Designing a minibinder against a galactitol PTS IIA component

The site on this target, the IIA component of a PTS family galactitol (Gat) porter from the Terrabacteria group, mixes hydrocarbon side chains with polar and charged ones. A binder has to shield the former from water without leaving the latter short of partners. Nothing here was measured: the structures and the effects on binding all come from computer prediction.

Target sequence: MYDSLFNKDLINLNAQATDSTSLFDLIGRDAQEKGFAGKGYIEGLIKREKAYPTGLVFPNISLALPHVDPEFVEKPFIYVARTTQLLDWLQMGDSQNMQTENFLFLGIKEPSAQVGLLADIIAAFKDETFVEQFLASETTDKMSQLLVNKFSHVKA

Starting binder, 86 residues: SRKYRELRRMLEDAKPKYEKYLRSGGDDDEELEREVEEAFEDLYKFAKKEFPDNEAIVTYMEIFQIVRGPALLVAIDKLLKHLEKQ

Backbone model:
């Protein structure tokens, strides 16, 4: 279960994109080609993020959590993306301006099975020590190991 | 306390809107979708203002902005039950 969520094939630490649309196309096509995201996933990301921004500003990191309705997800996943430049983004709730280079693309297939894990992931990004480790992870192997180790024993 | 009673009231007001949203098939009813999103945005802002040091409450309000489907009703009911003990 966690292996399919934090698959190292779903990590791109050098995503070259200039805005949300180009990022969604880049990551979404890769997730589709790998069988995790279904038809309509990219269009779903664009529509949903525009209507309900997902940006979060924490004390030591900013990130966004782009996601879609479960019908556009073939297998549950989390795709970690770090862009080569800060992108303009909007904050969850109040749509205030922010910038981020860090993204967790969420493939929520069974929401009840993933609520606890998502809560733990969000809580981890509020923790300075975890954020330091996350930012220091500069290869897909290191990033995958960090995420699997951090969340492998968290079962509700 | 007063902030816990208000959080509980806001959750109790949001719950029937969300139940109606689920019965309507989600985003097929744009007005109802907007009502749900506004209710969860208000909860998020209130929790950040009144519970800044309660990571669990704030994190659940962030989850309410991300997750849709029947599982969120279970989360709402669990939080309401917890708040009755406050």
């Amino acid at each position: 279960m966690y292996d399919s969520l934090f698959n190292k094939d779903l990590i791109n630490l050098n995503a070259q994109a200039t805005d949300s649309t180009s990022l969604f196309d880049l990551i979404g096509r890769d997730a589709q080609e790998k069988g995790f995201a279904g038809k309509g996933y990219i269009e779903g990301l664009i529509k949903r993020e525009k209507a309900y921004p997902t940006g979060l500003v924490f004390p030591n990191i900013s990130l966004a959590l782009p996601h879609v309705d479960p019908e556009f997800v073939e297998k549950p996943f989390i795709y970690v993306a770090r862009t080569t430049q800060l992108l303009d983004w909007l904050q969850m709730g109040d749509s205030q301006n922010m910038q981020t280079e860090n993204f967790l693309f969420l493939g929520i297939k069974e929401p009840s099975a993933q609520v606890g894990l998502l809560a733990d992931i969000i809580a981890a990004f509020k923790d300075e020590t975890f954020v330091e480790q996350f930012l220091a992870s500069e290869t897909t192997d290191k990033m995958s190991q960090l995420l699997v180790n951090k969340f492998s024993h968290v079962k509700a | 306390s007063r902030k816990y009673r208000e959080l509980r009231r806001m959750l109790e007001d949001a719950k029937p809107k969300y139940e109606k949203y689920l019965r309507s098939g989600g985003d097929d009813d744009e007005e109802l979708e907007r009502e749900v999103e506004e209710a969860f945005e208000d909860l998020y802002k209130f929790a950040k203002k009144e519970f800044p040091d309660n990571e669990a409450i704030v994190t659940y309000m962030e989850i309410f902005q991300i997750v849709r489907g029947p599982a969120l009703l279970v989360a709402i009911d669990k939080l309401l039950k917890h708040l009755e003990k406050q």

Each candidate is made from the working design, the best so far, and compared with it. Replacements are always in the binder, and the residues they touch belong to the target.

1. Glu33 to Phe is paired with Ile63 to Asn. Glu33, in helix 2, grazes the target's Tyr52, while Ile63, in helix 3, rests on Leu118 and Ala119. Applied to the starting design, the pair is predicted to disfavor binding, and no reliable pose emerges. An amide is probably a poor partner for that nonpolar surface, though Phe33 may share the blame.

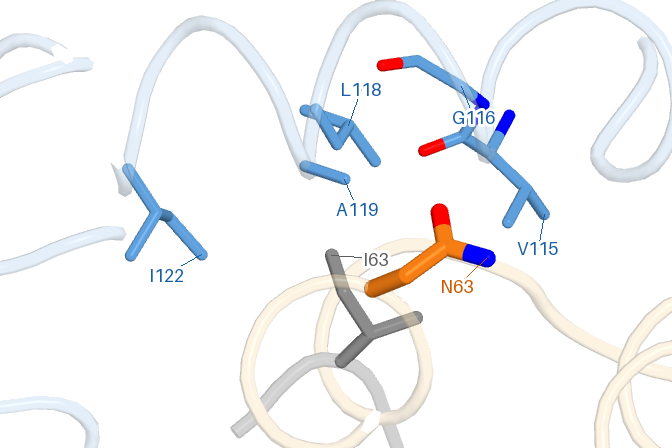
Ile63 to Asn, laid onto the earlier pose near target Val115, Leu118 and Ala119, with the old side chain gray, the new one orange and target residues blue. Here and below, any dashes link polar atoms that lie close in one sampled model; only those that persist from model to model count as bonds in the text.

2. Tyr21 to Phe removes a hydroxyl from a helix 1 residue that has no stable contact with the target. With it, the modelled complex seems more tightly bound, and this becomes the working design. Phe21 also stays off the target, but Gln65 now reaches the target's Gly93, and Ile66 its Leu118. The effect is presumably indirect; the contacts do not show how it arises.

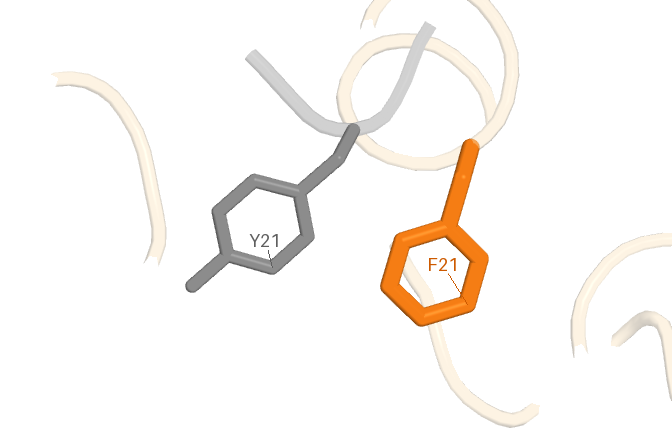
Tyr21 to Phe, with no target residue near enough to draw.

3. Ala75, in helix 4, lies against the target's Val115. Ala75 to Arg, when placed in the working design, shifts predicted binding very unfavorably. The binder can no longer be positioned with confidence, likely because a long, charged side chain cannot fit where a methyl group meets the target.

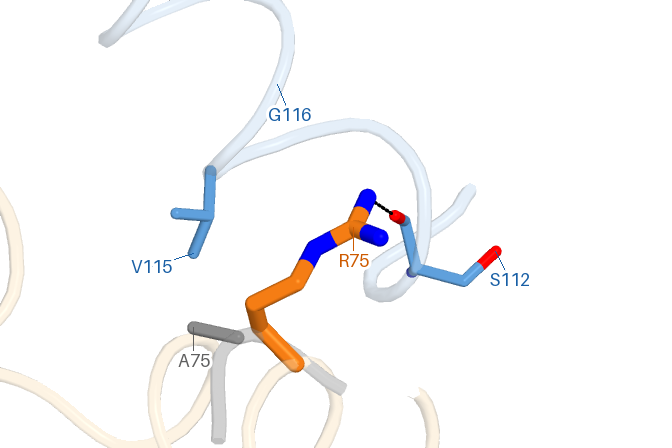
Ala75 to Arg beside target Ser112, Val115 and Gly116.

4. Glu55 to Ser replaces a helix 3 residue that forms a salt bridge with the target's Lys126. Applied to the working design, it disfavors binding in the model, and the pose becomes uncertain. Serine is short and neutral, so loss of the ion pair is the natural explanation.

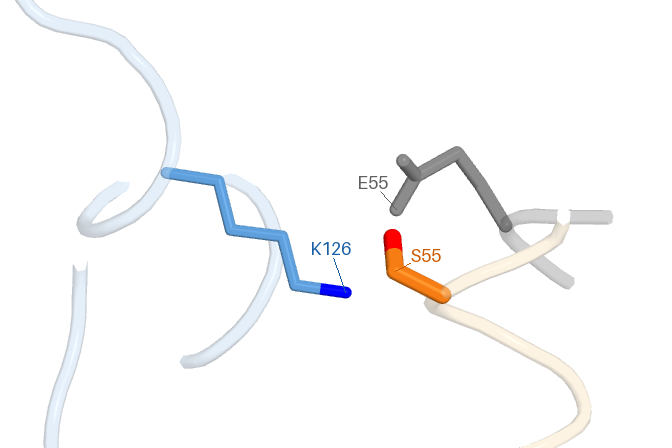
Glu55 to Ser, laid onto the earlier pose, with target Lys126.

5. Ile63 to Tyr comes with Gln65 to Leu. Ile63 sits on the target's Ala119, and Gln65 on Met92 and Gly93. With both replacements, the predicted complex seems far more loosely bound and has no dependable pose. The tyrosine ring may be too bulky against the target's helix, but its effect cannot be separated from that of Leu65.

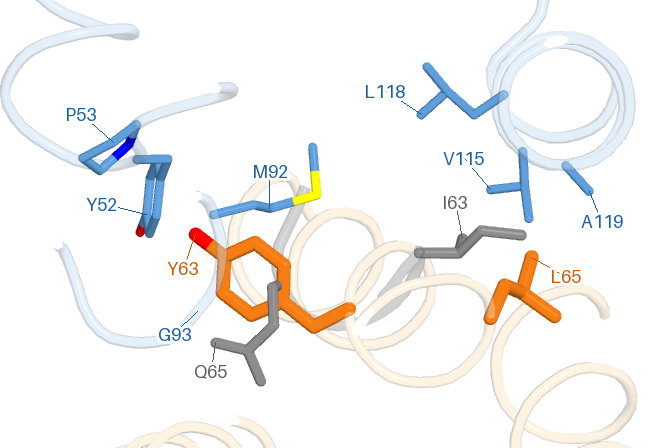
Ile63 to Tyr and Gln65 to Leu near target Met92, Gly93, Leu118 and Ala119.

6. Ile66 to Asp is combined with Ala71 to Phe. Ile66, at the end of helix 3, touches the target's His67, Met92 and Leu118; Ala71, in helix 4, touches Pro111. Placed in the working design, the pair shifts computed binding unfavorably, with no trustworthy pose. Burying a carboxylate among mostly nonpolar groups should be costly, although the added bulk at 71 could also contribute.

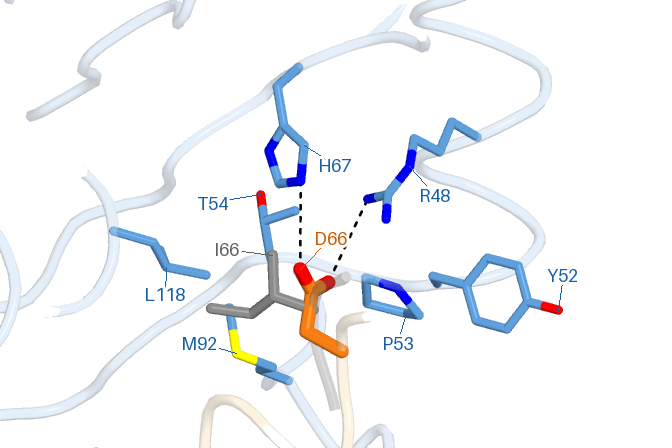
Ile66 to Asp among target Thr54, His67, Met92 and Leu118.

7. Ile66 to Leu accompanies Pro70 to Glu. Ile66 again starts against His67, Met92 and Leu118, and the binder's Pro70 lies on the target's Pro111. Applied together, they strongly favor predicted binding, and both are carried forward. Leu66 packs against Thr54, Leu56, Met92 and Leu118, and makes backbone hydrogen bonds with Arg48 and His67. Glu70 still meets Pro111. Elsewhere, Glu62 gains the target's Met92, Ile63 gains Val115 and Lys78 hydrogen-bonds to Ser112, while Thr59 loses its bond to Lys126. Leucine branches farther from the backbone than isoleucine and may fit this pocket better, but the credit belongs to the pair.

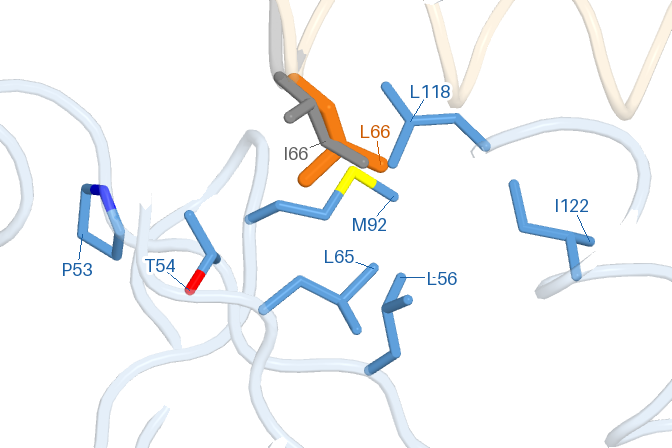
Ile66 to Leu among target Thr54, Leu56, Met92 and Leu118.

8. Arg68 to Tyr is tried with Ala71 to Glu. Arg68, in the loop after helix 3, leans on the target's Tyr52, and Ala71 on Pro111. With these changes, the modelled complex seems much more loosely bound. Glu71 keeps Pro111 and adds a salt bridge to Arg48 and a hydrogen bond to Gln114, whereas Tyr68 only brushes Arg48. The binder moves, parting Ile63 from the target's Val115, Leu66 from Leu56 and Glu70 from Pro111. The new polar contacts apparently do not pay for the lost packing.

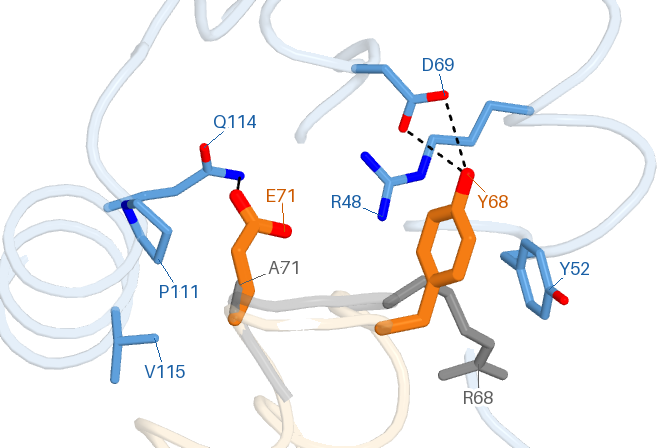
Ala71 to Glu and Arg68 to Tyr near target Arg48, Tyr52, Pro111 and Gln114.

9. Leu66 to Gly removes the side chain lying among the target's Thr54, Leu56, Met92 and Leu118. Placed in the working design, it shifts computed binding sharply for the worse. Gly66 retains only the backbone hydrogen bond with His67, while Glu62 loses the target's Met92 and Ile63 loses Val115. This single change suggests that the leucine both fills the pocket and seats its neighbors.

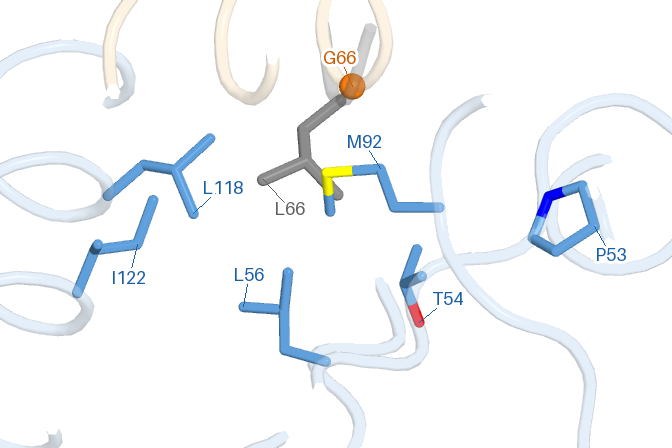
Leu66 to Gly with target Thr54, Leu56, Met92 and Leu118.

10. Thr59, in helix 3, contacts the target's Ala119 and Ile122. Applied to the working design, Thr59 to Ile is predicted to be about binding-neutral and is not retained. Ile59 extends to Ala123, but Leu66 slips off the target's Leu118, so the gain and loss may cancel.

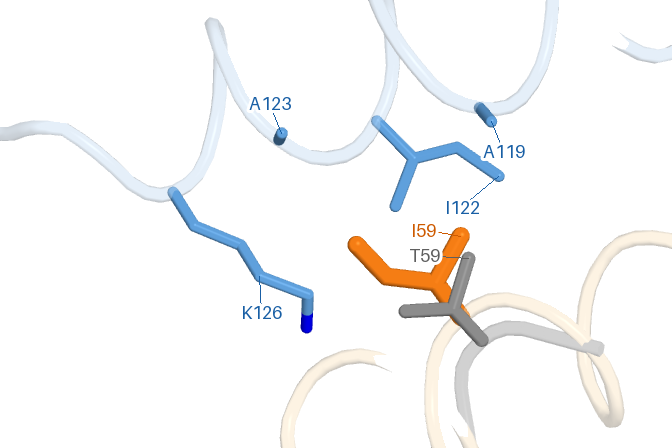
Thr59 to Ile beside target Ala119, Ile122, Ala123 and Lys126.

11. Thr59 to Ile is now joined by Glu62 to Met. Thr59 touches the target's Ala119 and Ile122, and Glu62 lies against Met92 and Ile122. With the pair, the predicted complex seems more tightly bound, and both enter the working design. Ile59 again reaches Ala123 and Leu66 again loses Leu118, but Met62 adds Phe58 to the glutamate's contacts. Since Ile59 alone changed little, the gain probably comes from methionine, whose flexible, uncharged chain suits these nonpolar neighbors.

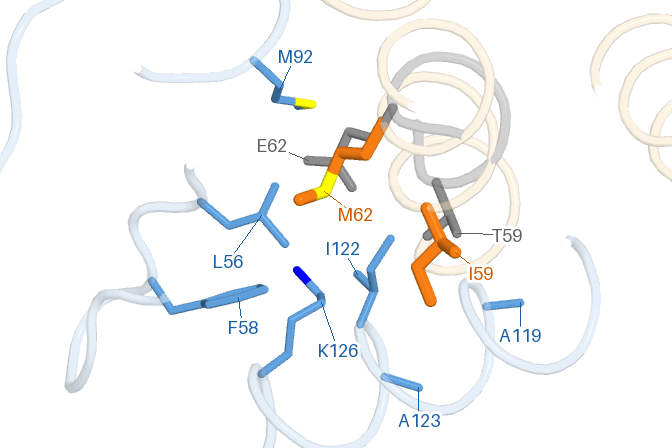
Glu62 to Met and Thr59 to Ile near target Phe58, Met92, Ile122 and Ala123.

12. Ile63 to Val is coupled with Ala71 to Glu. Ile63 covers the target's Val115, Leu118 and Ala119, while Ala71 only skims Pro111, Gln114 and Val115. Placed in the working design, the two shift modelled binding favorably and are kept. Val63 gives up Val115, Glu71 settles against Pro111 and Gln114, and Leu66 recovers Leu118. The smaller valine may let helix 3 sit better, though neither change is tested alone. Glu71 is evidently tolerated here, which casts suspicion on Tyr68 in candidate 8.

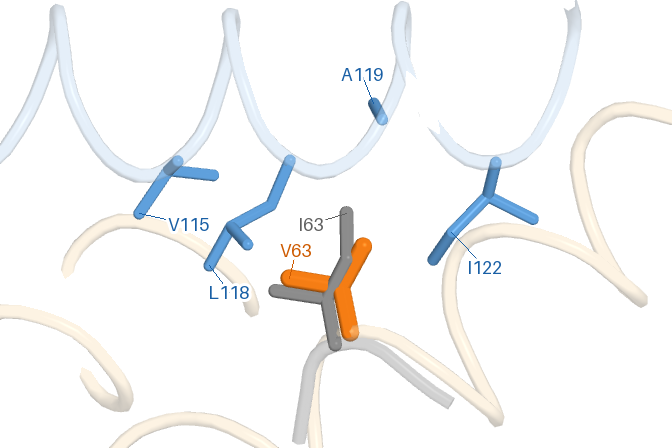
Ile63 to Val beside target Val115, Leu118, Ala119 and Ile122.

13. Gln65 to Tyr goes with Glu71 to Asp. Gln65 rests on the target's Met92 and Gly93, and Glu71 on Pro111 and Gln114. Applied to the working design, they heavily disfavor predicted binding. Tyr65 keeps its neighbors and adds Tyr52, but Asp71 makes only glancing contact with Pro111 and Ser112. Met62 loses the target's Phe58, and Lys78 its hydrogen bond to Ser112. Aspartate may be too short to pack as glutamate does, or the new ring may nudge the binder aside.

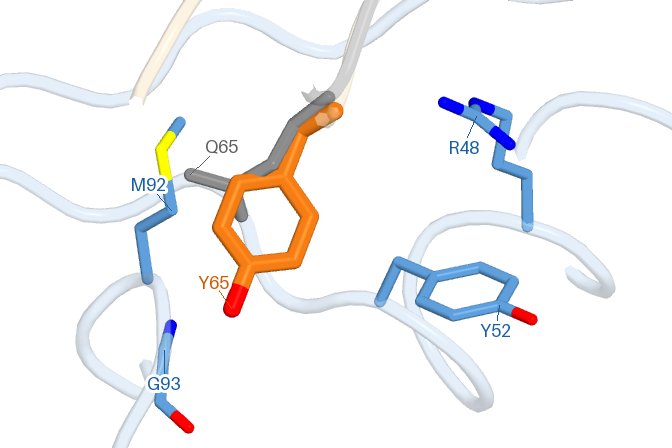
Gln65 to Tyr, with the old binder laid onto the new pose, near target Tyr52, Met92 and Gly93.

14. Glu71 to Tyr and Val74 to Leu both enlarge helix 4 side chains. Glu71 meets the target's Pro111 and Gln114, and Val74 its Ser112 and Val115. With both, the computed complex seems far more loosely bound. Tyr71 spreads over the target's Pro70, Pro111, Gln114 and Val115, but Leu74 trades its old partners for Pro111, and Leu66 loses Leu118. The extra bulk plausibly disturbs the fit of the neighboring helix.

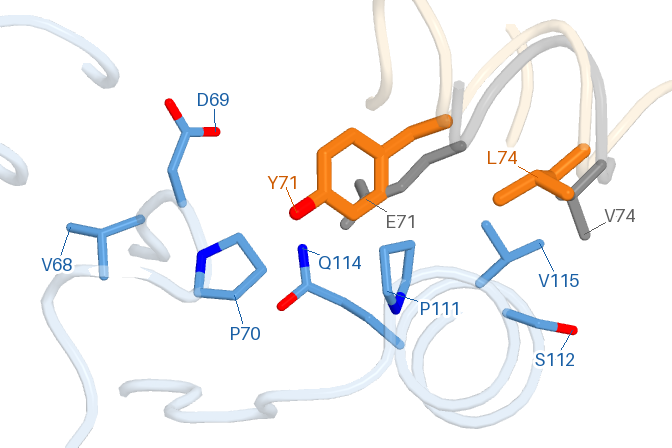
Glu71 to Tyr and Val74 to Leu near target Pro70, Pro111, Ser112, Gln114 and Val115.

15. Tyr60 to Asp is made with Leu66 to Met. Tyr60 lightly touches the target's Val115 and Ala119, while Leu66 occupies the pocket of Thr54, Leu56, Met92 and Leu118. Placed in the working design, the pair shifts predicted binding very unfavorably. Asp60 finds no lasting contact. Met66 gains packing on Leu65 and His67 but loses Leu56 and the backbone bond with Arg48. Met62 also leaves the target's Phe58, and Lys78 no longer packs against Ser112 and Val115. Unbranched methionine may fit less well, and removing Tyr60 could unsettle the binder itself.

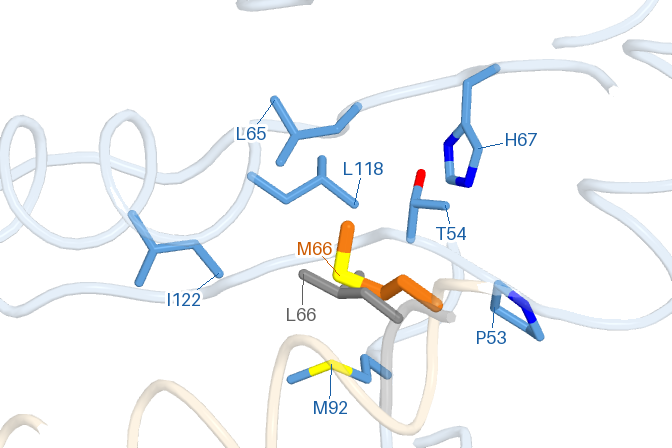
Leu66 to Met among target Thr54, Leu65, His67, Met92 and Leu118.

The best design is candidate 12, which carries Phe21, Ile59, Met62, Val63, Leu66, Glu70 and Glu71. It is predicted to bind far better than the starting design, with a confidently modelled interface.

Final binder: SRKYRELRRMLEDAKPKYEKFLRSGGDDDEELEREVEEAFEDLYKFAKKEFPDNEAIVIYMMVFQLVRGEELLVAIDKLLKHLEKQ

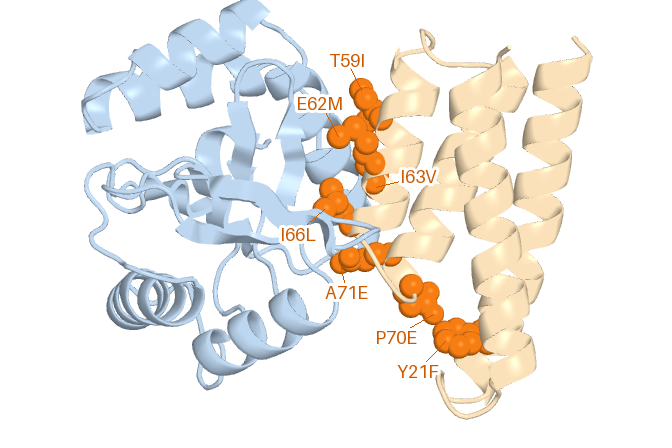
The final complex, with the target pale blue, the binder pale orange and side chains that differ from the start as orange spheres.

The predictions favor a binder whose helix 3 presents nonpolar side chains of moderate size. Leucine at 66 is central, filling the target's Thr54, Leu56, Met92 and Leu118 pocket alongside backbone hydrogen bonds with Arg48 and His67. Methionine at 62 covers Phe58, Met92 and Ile122, and a small branched residue at 63 meets Leu118 and Ala119. Position 59, near Ile122, accepts threonine or isoleucine.

Around this core, the favored design keeps Gln65 on the target's Met92 and Gly93, and Arg68 on Tyr52. Helix 4 offers Glu71 to Pro111 and Gln114, compact Val74 and Ala75 to Val115, and Lys78 to Ser112. Phe21 is favored without touching the target, and Glu55 is preferred to serine, although its salt bridge is not among the final contacts.

The clearest things to avoid in the predictions are an empty pocket at 66 and a large charged residue at 75. On weaker evidence from paired replacements, they also discourage polar side chains at 63 or 66, aromatic rings at 63, 65, 68 or 71, and new peripheral contacts that come at the expense of the central packing.